# Tuning a nanobody against ribonuclease VapC

The target, ribonuclease VapC from a Flavobacteriales bacterium: MRNERVAIDTNILLYILGGDKSAHELLKGREVVASAMVRMEAMVYHGADEDHLVQVQRFLDRCALEEIHRSIQDRAVDLRLRYKLKLPDAVIAGTALHLGIPLITADKVFSKLKPEVELVLYAK

The starting binder, a 114-residue nanobody: DVQLQESGGGLVQAGGSLRLSCAASGSVSDISVMGWWRQAPGKEREFVARINRSGSILLADSVKGRFTISIDSAENTLALQMNRLKPEDTAVYYCFASARASYWGQGTQVTVSS

This is the structural model for those sequences.
């Protein structure tokens, strides 16, 4: 039985690829949405090799990939200006807002968004 | 675009109650979060309460147990029930909607006298 969709940030993806079982449990039974920003950050991750890039693509093939279309761009600009987020973080949060779904993240920088974004804070 | 119209503000004695309403119109299907913020004279605007599309509610610590937020999805009307009001609750209350951008109402004055 499927649960509602969830968005993830780049670190959650990297934990999954690193074999983090607790992160896997958080995603189990859920439809995962990944921003195109998450894909880009995972692909340029320092230390990435060809095997890492293959694993990134395999994981993303099981996700709904959300492009950074105009509505998400506009939300990201607004979030960056109001909360002083780095733009990649603003795009990731803006994607969750656009879709009306929770964001799973280990990064406490997103905690200031609780008034607007449902957060699932993961403690590694 | 989204348009927000607040109502229900006014003057009330400490310990009293008020109910604020906010009607949303325009591109309401794009709204993912609705809520209330408030601004007292000389202070920055502060968060009060919000409700998202899934029904998840967050209240500021200062209003927990006293304020209740709800939404009528069929009428796109947001409500804030404010009980046991204190002079510290005196502020302009702004309806807020998050959609393609952030939209704000014009604000409604709430004044709590001792």
């Amino acid at each position: 039985m499927r649960n509602e969709r969830v968005a993830i940030d780049t670190n959650i993806l990297l934990y999954i690829l690193g074999g983090d079982k607790s992160a896997h449990e958080l995603l189990k039974g859920r439809e995962v949405v990944a921003s195109a920003m998450v894909r880009m950050e995972a692909m340029v991750y320092h230390g990435a090799d060809e095997d890492h890039l293959v694993q990134v693509q395999r994981f993303l093939d099981r996700c709904a990939l959300e492009e950074i279309h105009r509505s998400i761009q506009d939300r990201a600009v607004d979030l960056r200006l109001r909360y002083k987020l780095k733009l990649p973080d603003a795009v990731i949060a803006g994607t969750a807002l656009h879709l009306g779904i929770p964001l799973i993240t280990a990064d406490k920088v997103f905690s200031k968004l609780k008034p607007e974004v449902e957060l699932v804070l993961y403690a590694k | 675009d989204v348009q927000l119209q607040e109502s229900g503000g006014g003057l009330v004695q400490a310990g009293g109650s008020l109910r604020l309403s906010c009607a949303a119109s325009g591109s309401v299907s794009d709204i993912s979060v609705m809520g209330w913020w408030r601004q007292a004279p000389g202070k920055e605007r502060e968060f009060v309460a919000r409700i998202n599309r899934s029904g998840s509610i967050l209240l500021a610590d200062s209003v927990k147990g006293r304020f209740t937020i709800s939404i009528d999805s069929a009428e796109n009307t947001l409500a804030l029930q404010m009980n046991r009001l204190k002079p510290e609750d005196t502020a302009v209350y702004y309806c807020f909607a998050s959609a393609r951008a952030s939209y704000w109402g014009q604000g409604t004055q709430v004044t709590v006298s001792s």

The site spans target helices carrying Ser71, Asp74, Arg75, Asp78, Arg82 and Leu97 to Leu99, along with Gly100 and the stretch from Lys114 to Glu118. The binder meets it with all three CDR loops and some framework. Numbering runs sequentially along each chain, without an antibody numbering scheme.

Every structure and outcome here comes from computer prediction, with nothing measured in an assay. Each trial modifies the current lead, initially the starting binder, and is compared with it.

## V33Y and R53T

Q: What happens with V33Y in CDR1 and R53T in CDR2?

A: Predicted affinity falls sharply, and no reliable complex emerges. The binder's Val33 rests against target Glu116, while its Arg53 only grazes target His98 and Leu99. Tyrosine may crowd the first spot, or threonine may be too short for the second; the pair cannot be separated.

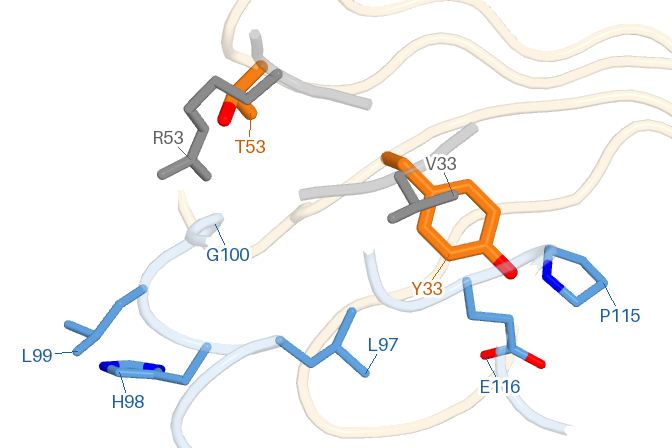
V33Y and R53T near target His98, Leu99 and Glu116, with old side chains gray, new ones orange and target residues blue. Here and below, any dashes link polar atoms that lie close in one sampled model; some don't hold up in repeat predictions, and the text doesn't count them.

## S102D

Q: How does the CDR3 replacement S102D fare?

A: It is predicted to be very damaging. The binder's Ser102 hydrogen-bonds to target Asp78 and Arg82, and with aspartate the binder cannot be placed with confidence. A carboxylate could suit the arginine, but repulsion from Asp78 plausibly outweighs that.

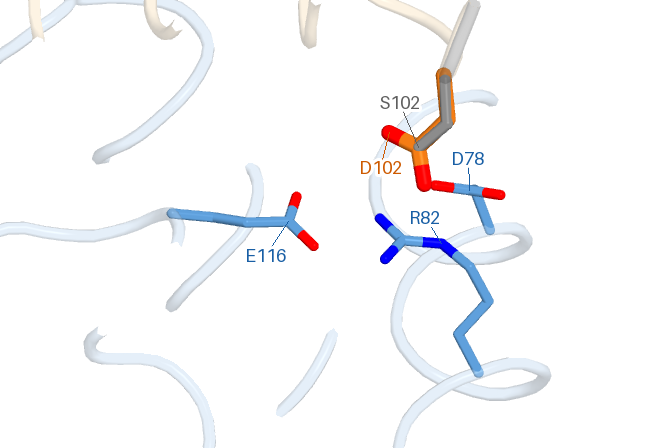
S102D, laid onto the earlier pose, beside target Asp78 and Arg82.

## R50D and R100F

Q: What follows from R50D in CDR2 with R100F in CDR3?

A: Predicted affinity drops steeply, leaving the pose uncertain. The binder's Arg50 hydrogen-bonds to the backbone of target Lys114 and lies against Pro115, roles a short acid is unlikely to fill. Binder Arg100 only brushes target Ser71, Asp74 and Arg75, though its loss may also contribute.

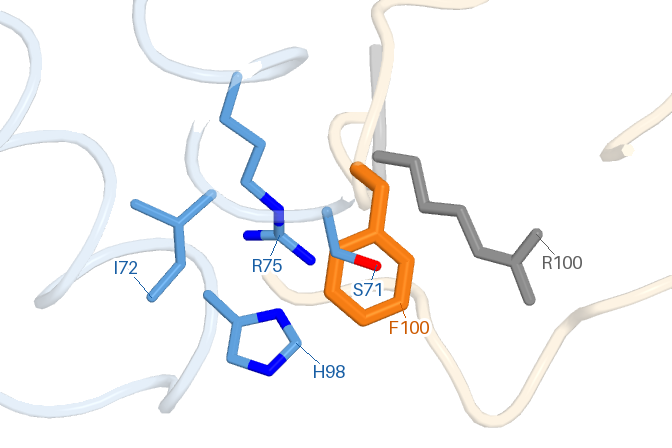
R100F, laid onto the earlier pose, near target Ser71 and Arg75.

## S54N

Q: What does S54N do in CDR2?

A: It is predicted to be tolerated, with essentially no change. The binder's Ser54 hardly reaches target Glu118, whereas the longer asparagine hydrogen-bonds to it. An added bond need not bring a gain, and the starting binder remains the current lead.

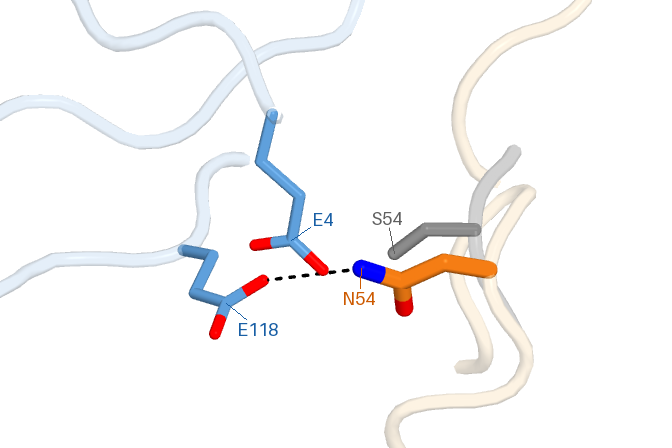
S54N beside target Glu4 and Glu118.

## R53K and S54N

Q: What if S54N comes with R53K, its CDR2 neighbour?

A: Predicted affinity rises greatly, and both replacements enter the current lead. Where arginine made only glancing contact, binder Lys53 hydrogen-bonds to the backbone of target His98 and packs against Gly100. Binder Asn54 now bonds to that glycine's backbone. Elsewhere in the binder, Arg100 settles against target Ser71 and Asn52 gives up its bond to target Glu118.

Since S54N alone was neutral, lysine makes the difference, at least alongside asparagine. Its slimmer tip may fit the target backbone more easily.

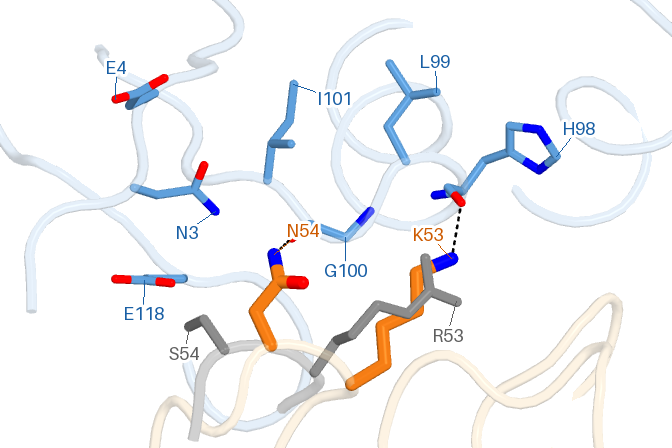
R53K and S54N near target His98, Leu99, Gly100 and Glu118.

## S32I

Q: How does CDR1 respond to S32I?

A: The replacement is predicted to be severely damaging, with no dependable binding mode. The binder's Ser32 hydrogen-bonds to target Arg75 and the backbone of Leu97, and also nestles against that leucine. Isoleucine has no hydroxyl and is probably too bulky here.

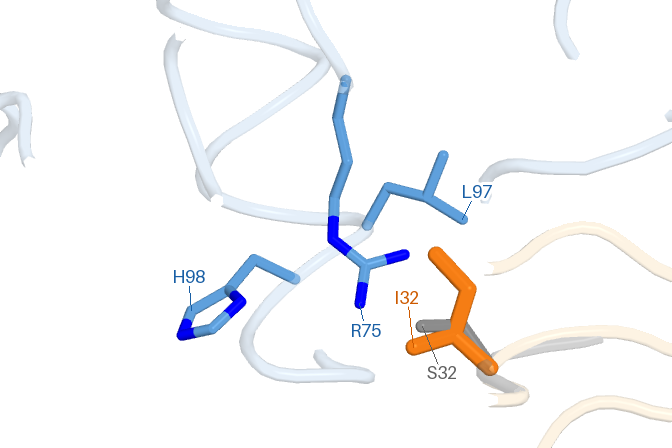
S32I, laid onto the earlier pose, among target Arg75, Leu97 and His98.

## N54G and R100V

Q: What comes of N54G in CDR2 and R100V in CDR3?

A: Predicted affinity falls a long way. Glycine loses binder Asn54's bond to the backbone of target Gly100. Valine loses binder Arg100's packing on target Ser71 and salt bridge to Asp74, merely skimming Arg75. Binder Asn52 regains target Glu118, but binder Asp30 loses its bond to target Arg75 and Ser32 lets go of target Leu97, suggesting that the disturbance spreads to CDR1.

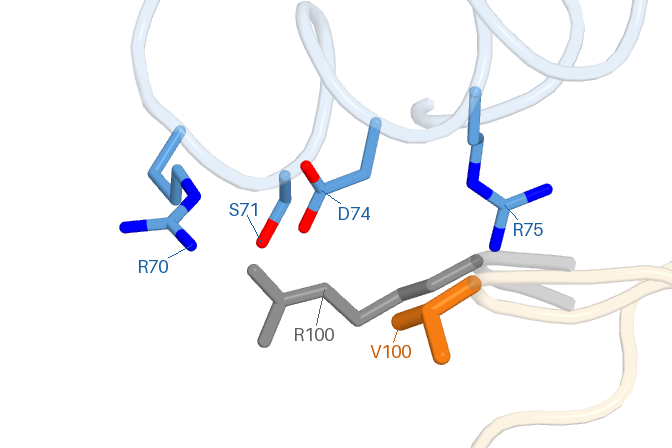
R100V near target Ser71, Asp74 and Arg75.

## S56T and R100E

Q: How do S56T in CDR2 and R100E in CDR3 fare together?

A: They are predicted to be highly damaging, and the docking becomes unreliable. Threonine retains a hydroxyl like the one binder Ser56 offers target Glu118. Glutamate, however, puts an acid where binder Arg100 paired with target Asp74, making it the likelier, though unproven, cause.

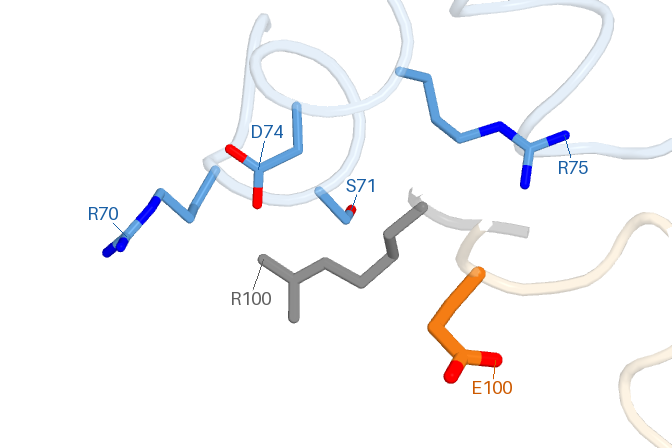
R100E near target Ser71, Asp74 and Arg75.

## S102A

Q: What is the effect of S102A in CDR3?

A: It is predicted to be advantageous and joins the current lead. Alanine gives up binder Ser102's hydrogen bond to target Arg82 but still packs against it, while binder Arg100 comes close to the like-charged target Arg75. These contacts do not explain the gain. Taken with S102D, it suggests that a small, uncharged residue suits this position.

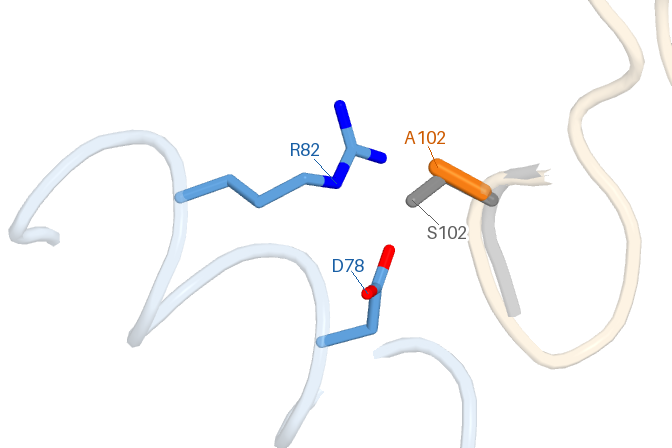
S102A beside target Asp78 and Arg82.

## L58E and S98A

Q: What happens when L58E in CDR2 accompanies S98A in CDR3?

A: Predicted affinity falls heavily. The binder's Leu58 lies against target Lys114; glutamate, despite its complementary charge, scarcely touches it. Alanine removes the hydroxyl through which binder Ser98 bonds to target Glu116, and most of that packing goes too. Either loss could be responsible.

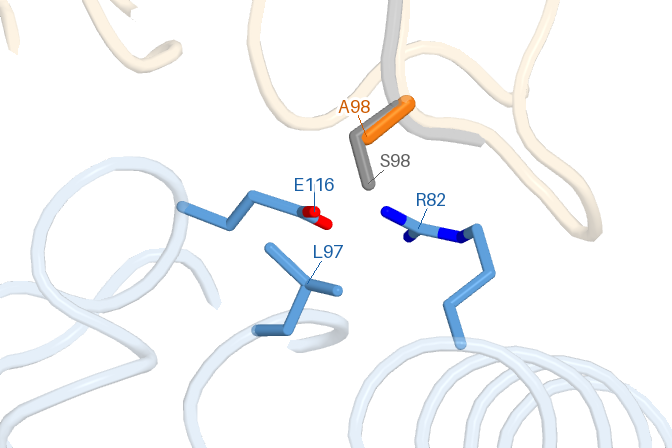
S98A near target Arg82, Leu97 and Glu116.

## V33Y and S98T

Q: What about V33Y in CDR1 with S98T in CDR3?

A: The pair is predicted to be very damaging, yielding no trustworthy pose. Binder Val33 and Ser98 both sit against target Glu116, and both replacements add bulk, so crowding is a reasonable inference. Tyr33 has now appeared in two unfavorable pairs, but never alone.

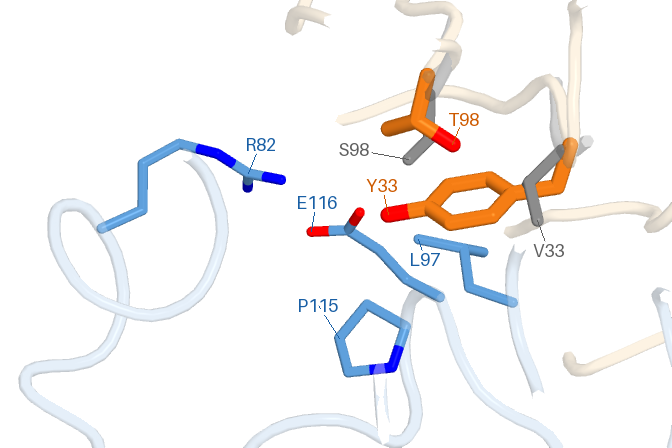
V33Y and S98T, laid onto the earlier pose, near target Pro115 and Glu116.

## S32Y and N52Y

Q: What do S32Y in CDR1 and N52Y in CDR2 bring?

A: A large fall in predicted affinity, with the binder's placement unresolved. Binder Asn52 has only faint contact with target Gly100 and Glu118, whereas binder Ser32 is closely engaged with target Arg75 and Leu97. As with S32I, excess size at position 32 may suffice, though Tyr52 could contribute.

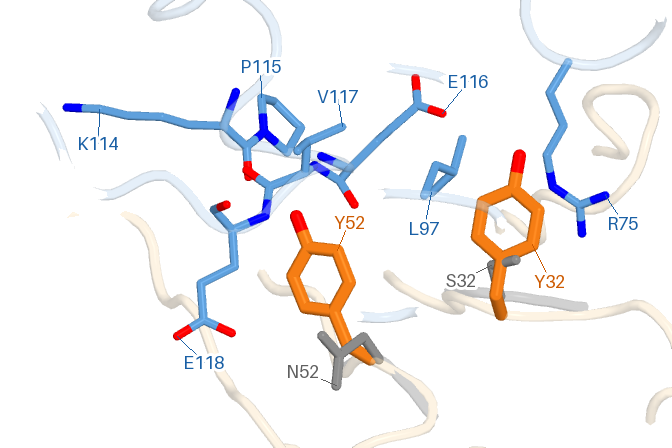
S32Y and N52Y, laid onto the earlier pose, near target Arg75, Leu97 and Glu118.

## S56R and A101R

Q: How does the binder take S56R in CDR2 and A101R in CDR3?

A: Predicted affinity rises, and both are carried into the current lead. Binder Arg56 forms a salt bridge with target Glu118 in place of serine's hydrogen bond. Binder Arg101 packs against target Asp78, which alanine hardly reached. Long, positive side chains plausibly suit these acids, though neither can be credited alone.

Binder Asn52 and Asn54 also gain bonds to the target backbone at Gly100 and Leu99, respectively, and binder Arg100 gains one to target Ser71. Binder Lys53 stops packing on target Gly100.

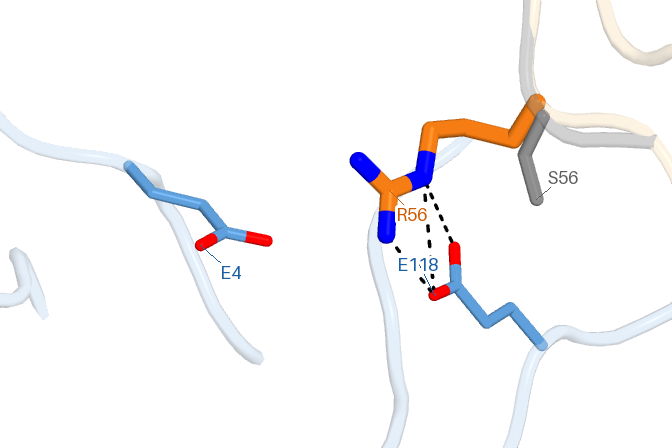
S56R near target Glu4 and Glu118.

## D30Q and R50N

Q: What results from D30Q in CDR1 and R50N in CDR2?

A: They are predicted to be strongly damaging. Binder position 30 keeps its backbone bond to target Arg75. Binder Asn50 bonds to the backbone of target Pro115, replacing arginine's bond to Lys114 and its packing on the proline. Binder Arg56 gains packing on target Glu118, but binder Val33 and Arg100 lose their packing on target Glu116 and bond to Ser71, respectively. Arginine's lost reach seems the likelier cause, although removing Asp30's charge may matter.

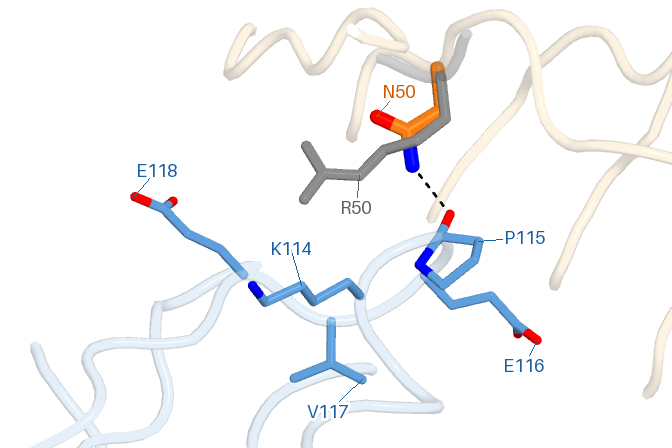
R50N beside target Lys114, Pro115 and Glu116.

## D30M and S98N

Q: Where do D30M in CDR1 and S98N in CDR3 take the design?

A: Predicted affinity falls. Binder Met30 preserves the backbone bond to target Arg75, and binder Asn98 bonds to target Arg75 and Asp78 as well as serine's partner, Glu116. Binder Arg56 adds packing on target Glu118. Yet binder Ala99 and Arg100 lose their bonds to target Arg75 and Ser71, respectively. Asparagine may make its new bonds at its neighbours' expense, though Met30's share is unknown.

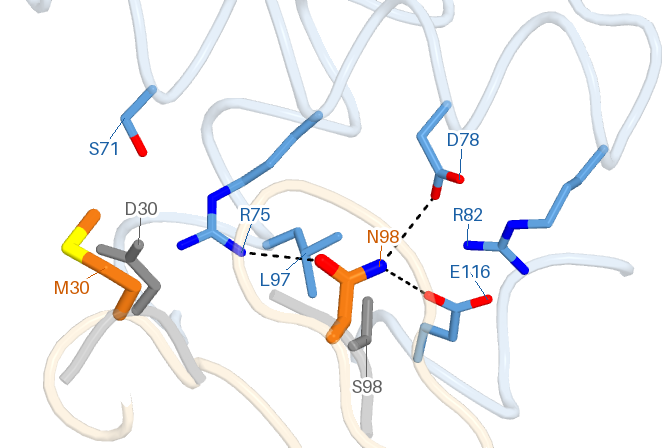
S98N and D30M near target Arg75, Asp78 and Glu116.

## K53T and F96K

Q: What is the outcome of K53T in CDR2 with F96K in CDR3?

A: Predicted affinity plunges, and no convincing complex forms. Threonine is probably too short to match binder Lys53, which bonds to the backbone of target His98 and leans on Leu99. Lysine offers target Glu116 an opposite charge but removes the broad ring that binder Phe96 lays against it.

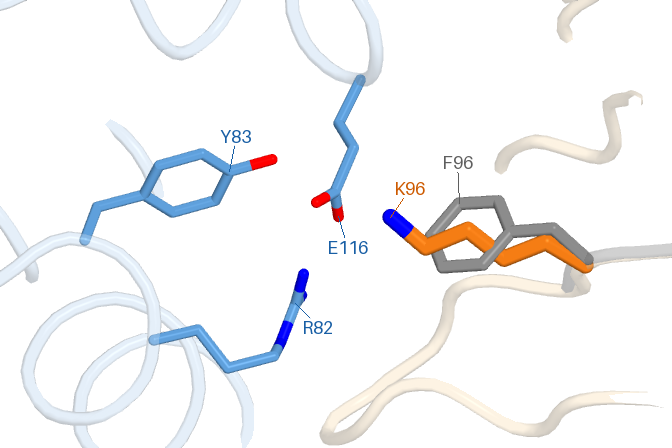
F96K, laid onto the earlier pose, near target Arg82, Tyr83 and Glu116.

## F96K and R100S

Q: How does F96K fare alongside R100S, also in CDR3?

A: This combination is predicted to be severely damaging, and its pose is uncertain. Besides losing the ring against target Glu116, the binder loses Arg100's bond to target Ser71 and salt bridge to Asp74. Relief from target Arg75's nearby positive charge apparently does not compensate, although the two replacements cannot be disentangled.

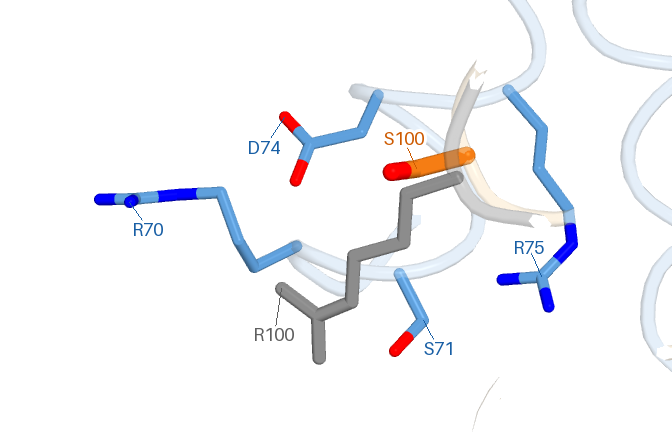
R100S, laid onto the earlier pose, near target Ser71, Asp74 and Arg75.

## What this target wants

The best design overall carries R53K, S54N, S56R, A101R and S102A. Its interface is modelled with confidence, and its predicted affinity is far above the starting binder's.

Its sequence: DVQLQESGGGLVQAGGSLRLSCAASGSVSDISVMGWWRQAPGKEREFVARINKNGRILLADSVKGRFTISIDSAENTLALQMNRLKPEDTAVYYCFASARRAYWGQGTQVTVSS

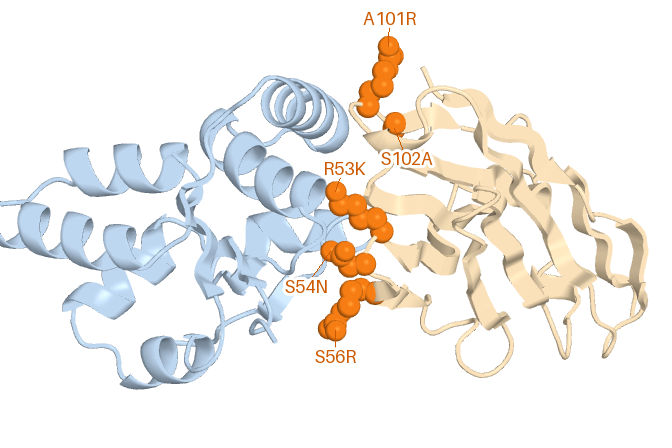
The final complex, with the target pale blue, the binder pale orange and side chains that differ from the start as orange spheres.

The predictions favor long, positive binder side chains: Arg56, Arg100 and Arg101 facing target Glu118, Asp74 and Asp78, respectively, and Arg50 and Lys53 reaching the target backbone at Lys114 and His98. Binder Asn52 and Asn54 add bonds to the target backbone around Gly100.

Elsewhere they favor small binder residues: Ser32 against target Arg75 and Leu97, Ser98 against Glu116, and Ala102 against Arg82. They also favor keeping nonpolar packing, with binder Val33 and Phe96 on target Glu116, Leu58 on Lys114, and framework Trp37 and Phe47 on Pro115. Much of this rests on paired replacements, and the framework is never varied.

The clearest things to avoid are a bulky residue at binder position 32 and an acid at 102. Less certainly, the predictions discourage enlarging 33 or 98, shortening 50, 53 or 100, and trading the packing at 58 or 96 for a complementary charge.